Side-chain swaps in a minibinder against a putative pterin-4-alpha-carbinolamine dehydratase

A phenylalanine lay at the heart of the binding site, reaching out from a target helix to meet a strand and both helices of a 65-residue minibinder. The target was a putative pterin-4-alpha-carbinolamine dehydratase from Bacteroidota. All structures and binding changes described here were predicted by computation, not observed in experiments.

Target sequence: MKKLTTNEITEALKNLSGWALKDDMIEKTFTFGDFKEAFATMTHIAFECEKQNHHPNWENVYNSLTIKLSTHDADGVTQKDVDLAKSIDEIVG

Starting binder sequence: MIRIRMEDGYLYLRANGKELVIPAYSKSFKETFEAMLAFLESVYDEDDEDLKAMIEILKELIKNQ

Modelled complex:
């Protein structure tokens, strides 16, 4: 799996909303109306992560969900991270 | 306040001053949801609407697995 350069990541992020490159990861924080909405959405995201066999580090506190993506084997961000980020955006809407 | 964290292949669920830590991806979704449900019931508080909502969602997910 190929590690993307900073320029490649920056270009990919133009096609996404609200994802930022930080510490060799791409990161986004989502805010929901309440905890119930956040948790229900997390379960949908979890099924998608399993489908793609690619899993983020993430943390939910009440109505907030922070998702961080990278690929350990590449020691950085790869196209798998960008693809999952896109799927997550589509799930959350 | 409920906190859910997924890091390094482990799920951390904190509620009502206690914490469940289980391996995330070595179990089926049904087994994971069942462990989370059992934990939440053990710390159940009928006045905690978020905890009750989480329990309801988990029961539905388990039923559909």
């Amino acid at each position: 799996m190929k590690k993307l350069t900073t320029n490649e990541i920056t270009e990919a992020l133009k096609n996404l909303s609200g994802w930022a490159l930080k510490d060799d990861m791409i990161e986004k924080t989502f805010t929901f109306g309440d905890f119930k909405e956040a948790f229900a959405t997390m379960t949908h995201i979890a099924f998608e992560c399993e489908k793609q066999n690619h899993h983020p580090n993430w943390e939910n506190v009440y109505n907030s969900l922070t998702i961080k993506l990278s690929t350990h084997d590449a020691d950085g961000v790869t196209q798998k991270d960008v693809d999952l980020a896109k799927s997550i955006d589509e799930i959350v809407g | 306040m409920i906190r859910i964290r997924m890091e390094d292949g482990y799920l951390y669920l904190r509620a009502n001053g206690k914490e469940l830590v289980i391996p995330a991806y070595s179990k089926s979704f049904k087994e994971t949801f069942e462990a989370m449900l059992a934990f939440l019931e053990s710390v159940y508080d009928e006045d905690d609407e978020d905890l009750k909502a989480m329990i309801e969602i988990l029961k539905e997910l388990i039923k559909n697995q």

That phenylalanine, Phe39, shared the target's helical face with Phe35, Met42 and Phe47. Alongside ran a target strand, whose Trp58 and Asn60 formed backbone hydrogen bonds with the binder's first strand. Each mutant was made from the best design so far, called the template, and compared with it.

1. A53K and I57V changed the binder's second helix, where Ala53 touched target Lys36 and Ile57 lay against target Phe39 and Ala40. In predicted binding, the mutant was far inferior to the template. It could not be placed reliably on the target, so its contacts offered no explanation. A lysine facing Lys36 may have been repelled, and valine may have covered Phe39 less well.

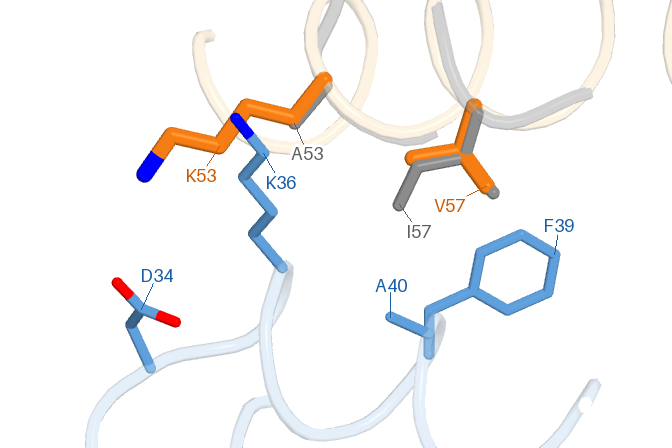
A53K and I57V are laid onto the earlier design's pose, with old side chains gray, new ones orange, and target Asp34, Lys36, Phe39 and Ala40 blue. Throughout, dashed lines are the polar contacts of just the one model drawn; the discussion ignores those that don't recur across predictions.

2. M6Q and E7I altered the first strand, where Met6 rested on target Trp58 and paired with its backbone, while Glu7 grazed target Asn57. Grafting them onto the template improved its modelled grip, and both were kept. Gln6 preserved the Trp58 contacts and added a hydrogen bond to the backbone of target Pro56, while Ile7 remained marginal. Binder Arg3 gained a salt bridge with target Glu59, and binder Asp8 a hydrogen bond to Asn57. These polar contacts probably helped, though neither swap was tested alone.

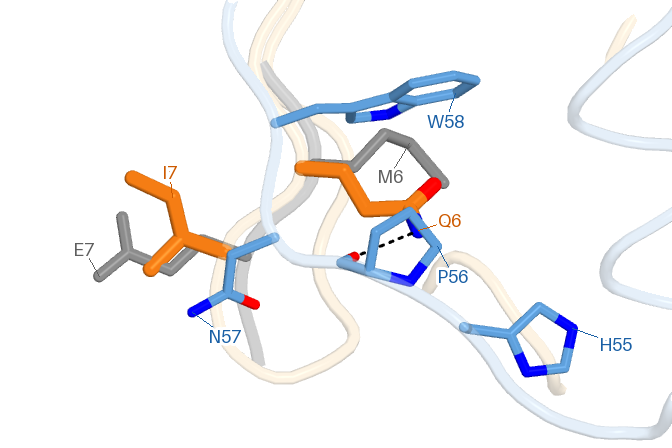
M6Q and E7I are shown beside target His55, Pro56, Asn57 and Trp58.

3. D50L and I57V replaced second-helix residues that touched target Phe35 and the Phe39 and Ala40 patch, respectively. The prediction was that binding went sharply down. Leu50 met target Tyr62 instead of Phe35, and Val57 traded Ala40 for target Lys36. Among other shifts, binder Ile2 left Phe35 and binder Arg3 left target Val61, suggesting that the fit was disturbed beyond the swapped positions.

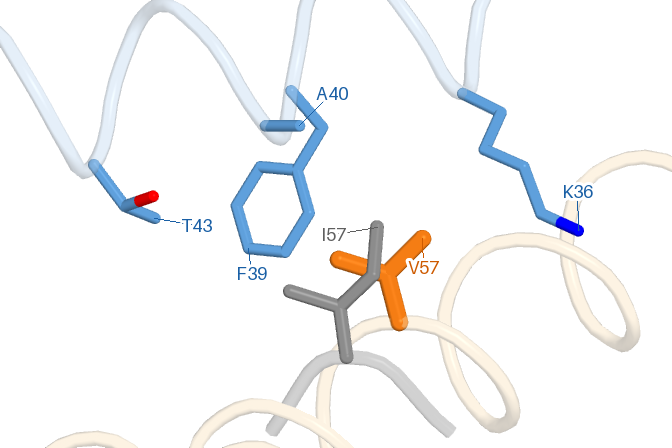
I57V is shown with target Lys36, Phe39, Ala40 and Thr43.

4. I4A and M54Q changed first-strand Ile4, which nestled among target Phe35, Phe39 and Met42, and second-helix Met54, which touched the same two rings. Their computed effect was to reduce binding greatly. No dependable bound arrangement emerged. Shrinking one hydrophobic side chain and making the other polar plausibly left the aromatic patch poorly covered.

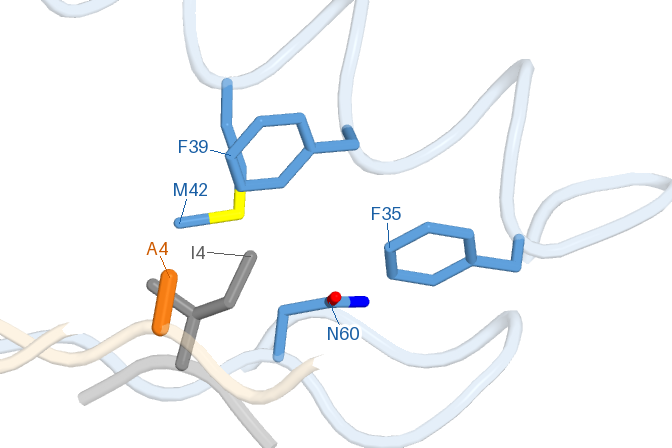
I4A is shown with target Phe35, Phe39, Met42 and Asn60.

5. I4M changed the same isoleucine, and D8F replaced a loop aspartate hydrogen-bonded to target Asn57. As a binder, this mutant was expected to be much inferior to the template. Met4 kept the old partners and also leaned on target Asn60, while Phe8 retained only the backbone bond to Asn57. The cost may have come from losing the aspartate's bond, or from putting flexible methionine in place of a branched residue well suited to a strand.

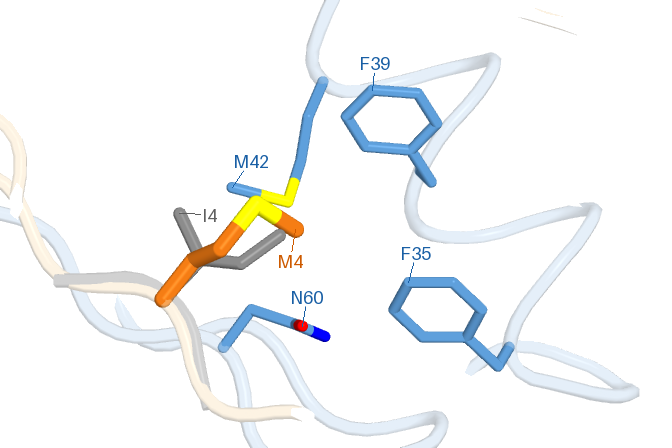
I4M is shown among target Phe35, Phe39, Met42 and Asn60.

6. R5F replaced a first-strand arginine lying against target Glu59, and I57K replaced the isoleucine over target Phe39 and Ala40. Adding them to the template greatly loosened its predicted grip. Both new residues kept those neighbors, but binder Arg3 lost target Val61 and binder Asp8 lost a hydrogen bond to target Asn57. The swaps removed a positive charge beside a glutamate and placed one on a nonpolar surface, and either could have been costly.

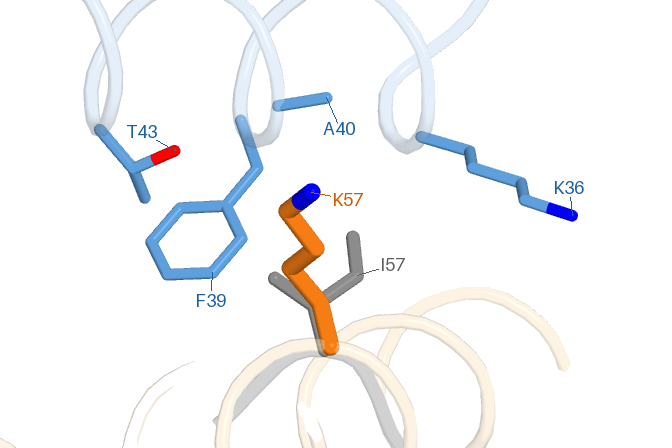
I57K is shown near target Lys36, Phe39, Ala40 and Thr43.

7. M1Q changed the terminal methionine resting on target Val61, and F29L changed a first-helix ring set against target Ala46, Phe47 and Glu50. Predicted binding was up, and this mutant became the template. Gln1 only brushed target Tyr62, while Leu29 kept the ring's partners. Leucine may have fitted that helical surface more comfortably, although the contacts did not show why.

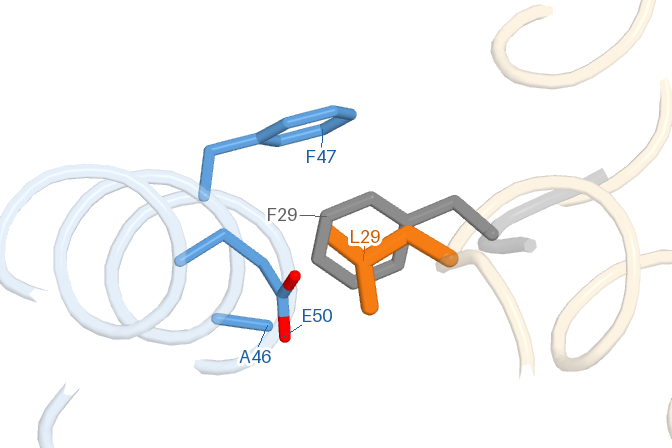
F29L is shown against target Ala46, Phe47 and Glu50.

8. Q1F replaced the glutamine skimming target Tyr62, and L29F restored the ring beside target Ala46, Phe47 and Glu50. Relative to the template, they reduced computed binding. Phe1 scarcely reached target Val61, and Phe29 had the same partners as leucine. This again suggested a preference for Leu29, but position 1 had changed on both occasions.

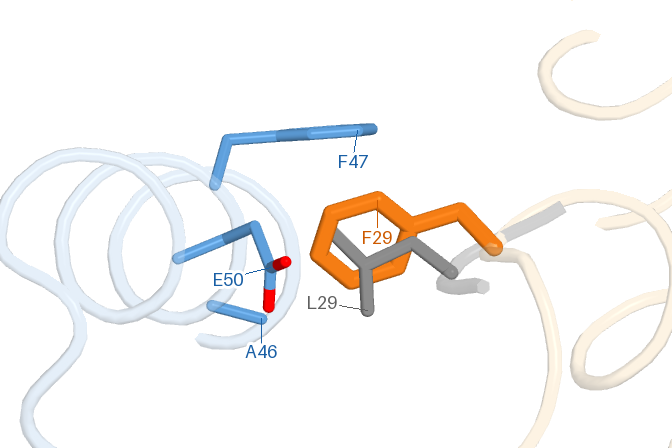
L29F is shown against target Ala46, Phe47 and Glu50.

9. Q1I changed the same terminal glutamine, while I4V shortened the strand residue among target Phe35, Phe39 and Met42. The pair made the binder far inferior to the template in modelled affinity. Ile1 settled on target Tyr62. Val4 kept Met42 and the backbone bond to target Asn60 but reached neither phenylalanine, a likely source of the loss.

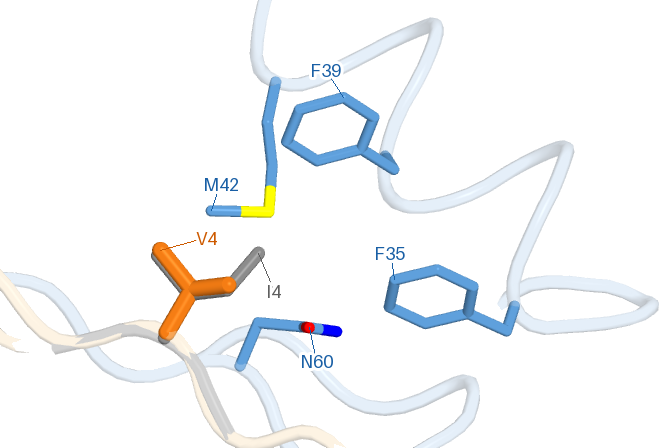
I4V is shown with target Phe35, Phe39, Met42 and Asn60.

10. D50Y replaced the second-helix aspartate beside target Phe35, and Q65V replaced the binder's last residue, which lay on target Phe47. Grafting them onto the template weakened its expected grip severely. Tyr50 touched Phe35 and target Tyr62, and Val65 stayed on Phe47, but binder Leu61 lost that ring. The contacts did not readily explain so large a drop, though both mutants that replaced Asp50 with something bulkier had fared badly.

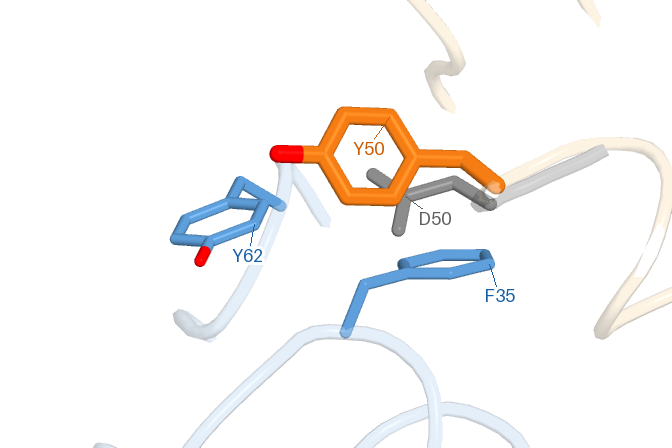
D50Y is shown with target Phe35 and Tyr62.

11. K27L changed a loop lysine with no lasting target contact, and L61A trimmed a second-helix leucine that touched target Thr43 and Phe47. The computed verdict was that binding rose, and both swaps entered the template. Leu27 made no stable contact either, and Ala61 kept only Phe47. Binder Ile57 gained target Lys36, while binder Tyr25 left target His55 and binder Asp8 lost a hydrogen bond to target Asn57. Alanine perhaps let the helix settle better, but its effect was not separated from that of Leu27.

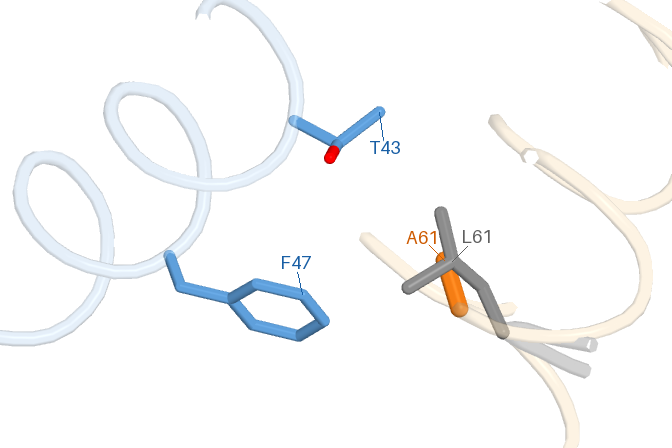
L61A is shown beside target Thr43 and Phe47.

12. A35G, in the first helix, and N64Q, in the second, changed residues that had no persistent contact with the target. They did essentially nothing to predicted binding, and the template was retained. Neither new residue engaged the target, which probably explained the result. Binder Ile57 lost target Lys36 at no apparent cost.

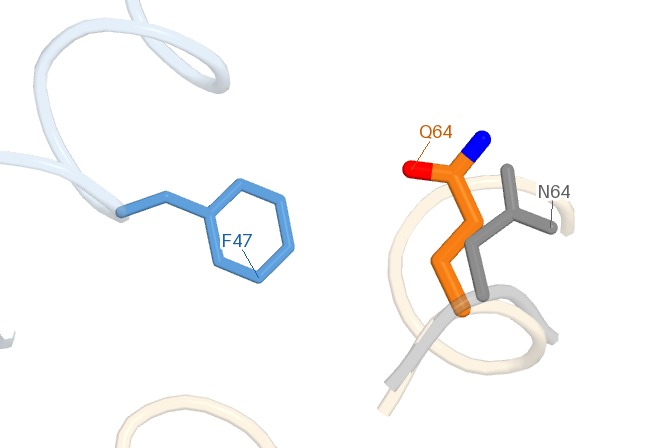
N64Q is shown with target Phe47.

13. I7V shortened a strand residue that grazed target Asn57, and D47N neutralized a loop residue without a regular target partner. In expected binding, the mutant was on par with the template and was not adopted. Val7 still only brushed Asn57 and Asn47 found no partner, suggesting that these peripheral positions tolerated conservative swaps.

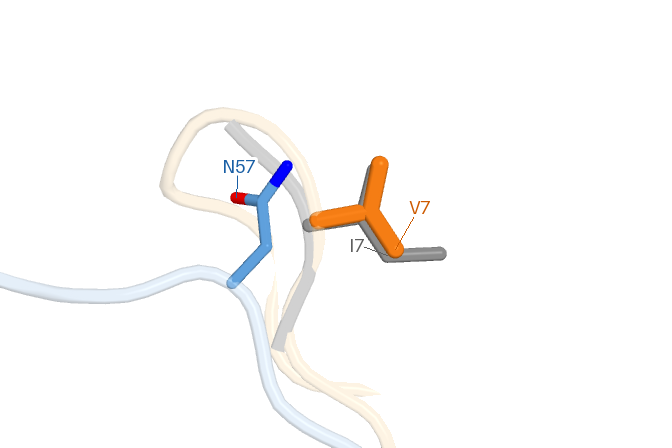
I7V is shown beside target Asn57.

14. Q6I replaced the strand glutamine bonded to target Pro56 and Trp58, and L58V shortened a second-helix leucine on target Phe39. Placing them in the template loosened its modelled grip. Ile6 kept the Trp58 contacts but lost the bond to Pro56, which a hydrocarbon side chain cannot make. Val58 still touched Phe39. The missing bond was a plausible cause, as was valine's poorer suitability for a helix.

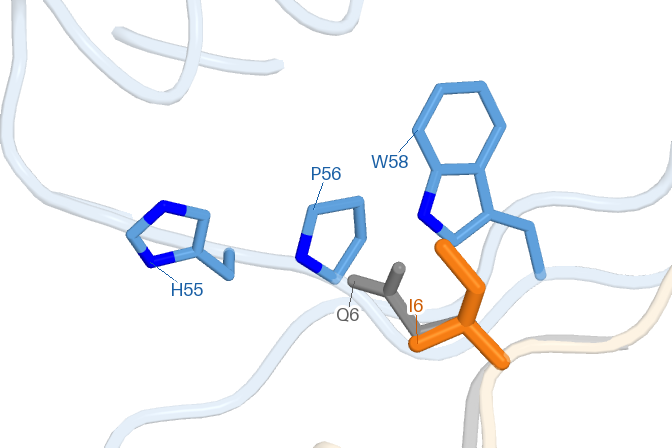
Q6I is shown with target His55, Pro56 and Trp58.

15. I7H changed the strand residue at the edge of target Asn57, and F33T removed a first-helix ring lying on target Thr43 and Phe47. The prediction had binding down. His7 remained marginal, whereas Thr33 no longer held any firm contact with the target. Binder Met36 also lost target Phe39, and binder Gln6 its bond to target Pro56. Threonine was probably too small to fill the ring's place.

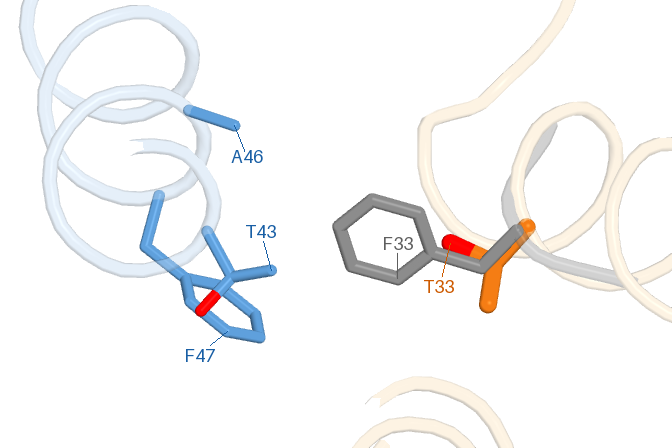
F33T is shown with target Thr43, Ala46 and Phe47.

16. I4V and M54Q changed the strand and helix residues that shared target Phe35 and Phe39. Their effect, relative to the template, was to reduce computed binding. Gln54 still touched both rings, but Val4 lost Phe35, and binder Gln6 exchanged its bond to target Pro56 for another to target Trp58. Valine again seemed too short, and a polar amide may have suited the rings less well than methionine.

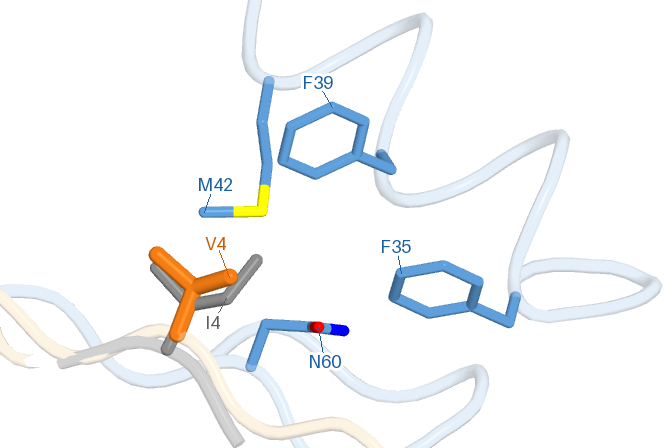
I4V is shown among target Phe35, Phe39, Met42 and Asn60.

The best design overall was mutant 11, which carried M1Q, M6Q, E7I, K27L, F29L and L61A. Its interface was modelled with confidence, and it was predicted to bind far better than the starting design.

Final binder sequence: QIRIRQIDGYLYLRANGKELVIPAYSLSLKETFEAMLAFLESVYDEDDEDLKAMIEILKEAIKNQ

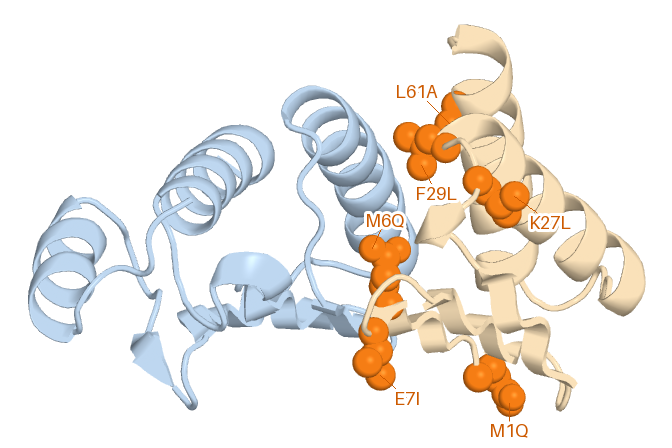
The whole final complex is shown with the target pale blue, the binder pale orange, and side chains that differ from the start as orange spheres.

The predictions favored a binder that paired with the target's strand while covering its phenylalanines with well-fitted hydrophobic side chains. Because swaps always came in pairs, the preference at each position remained an inference. On the binder's strand, the favored residues were isoleucine at position 4, reaching target Phe35, Phe39 and Met42, and glutamine at position 6, donating a hydrogen bond to target Pro56. On its helices, nonpolar Met36, Met54, Ile57 and Leu58 surrounded target Phe39, while a medium-sized Leu29, an aromatic Phe33 and a small Ala61 met target Phe47.

Modest swaps at peripheral binder positions 7, 35, 47 and 64 were tolerated. The predictions went against mutants that replaced Ile4, shrank Phe33, put shorter or more polar residues against target Phe39, or exchanged Asp50 for a bulky hydrophobic side chain.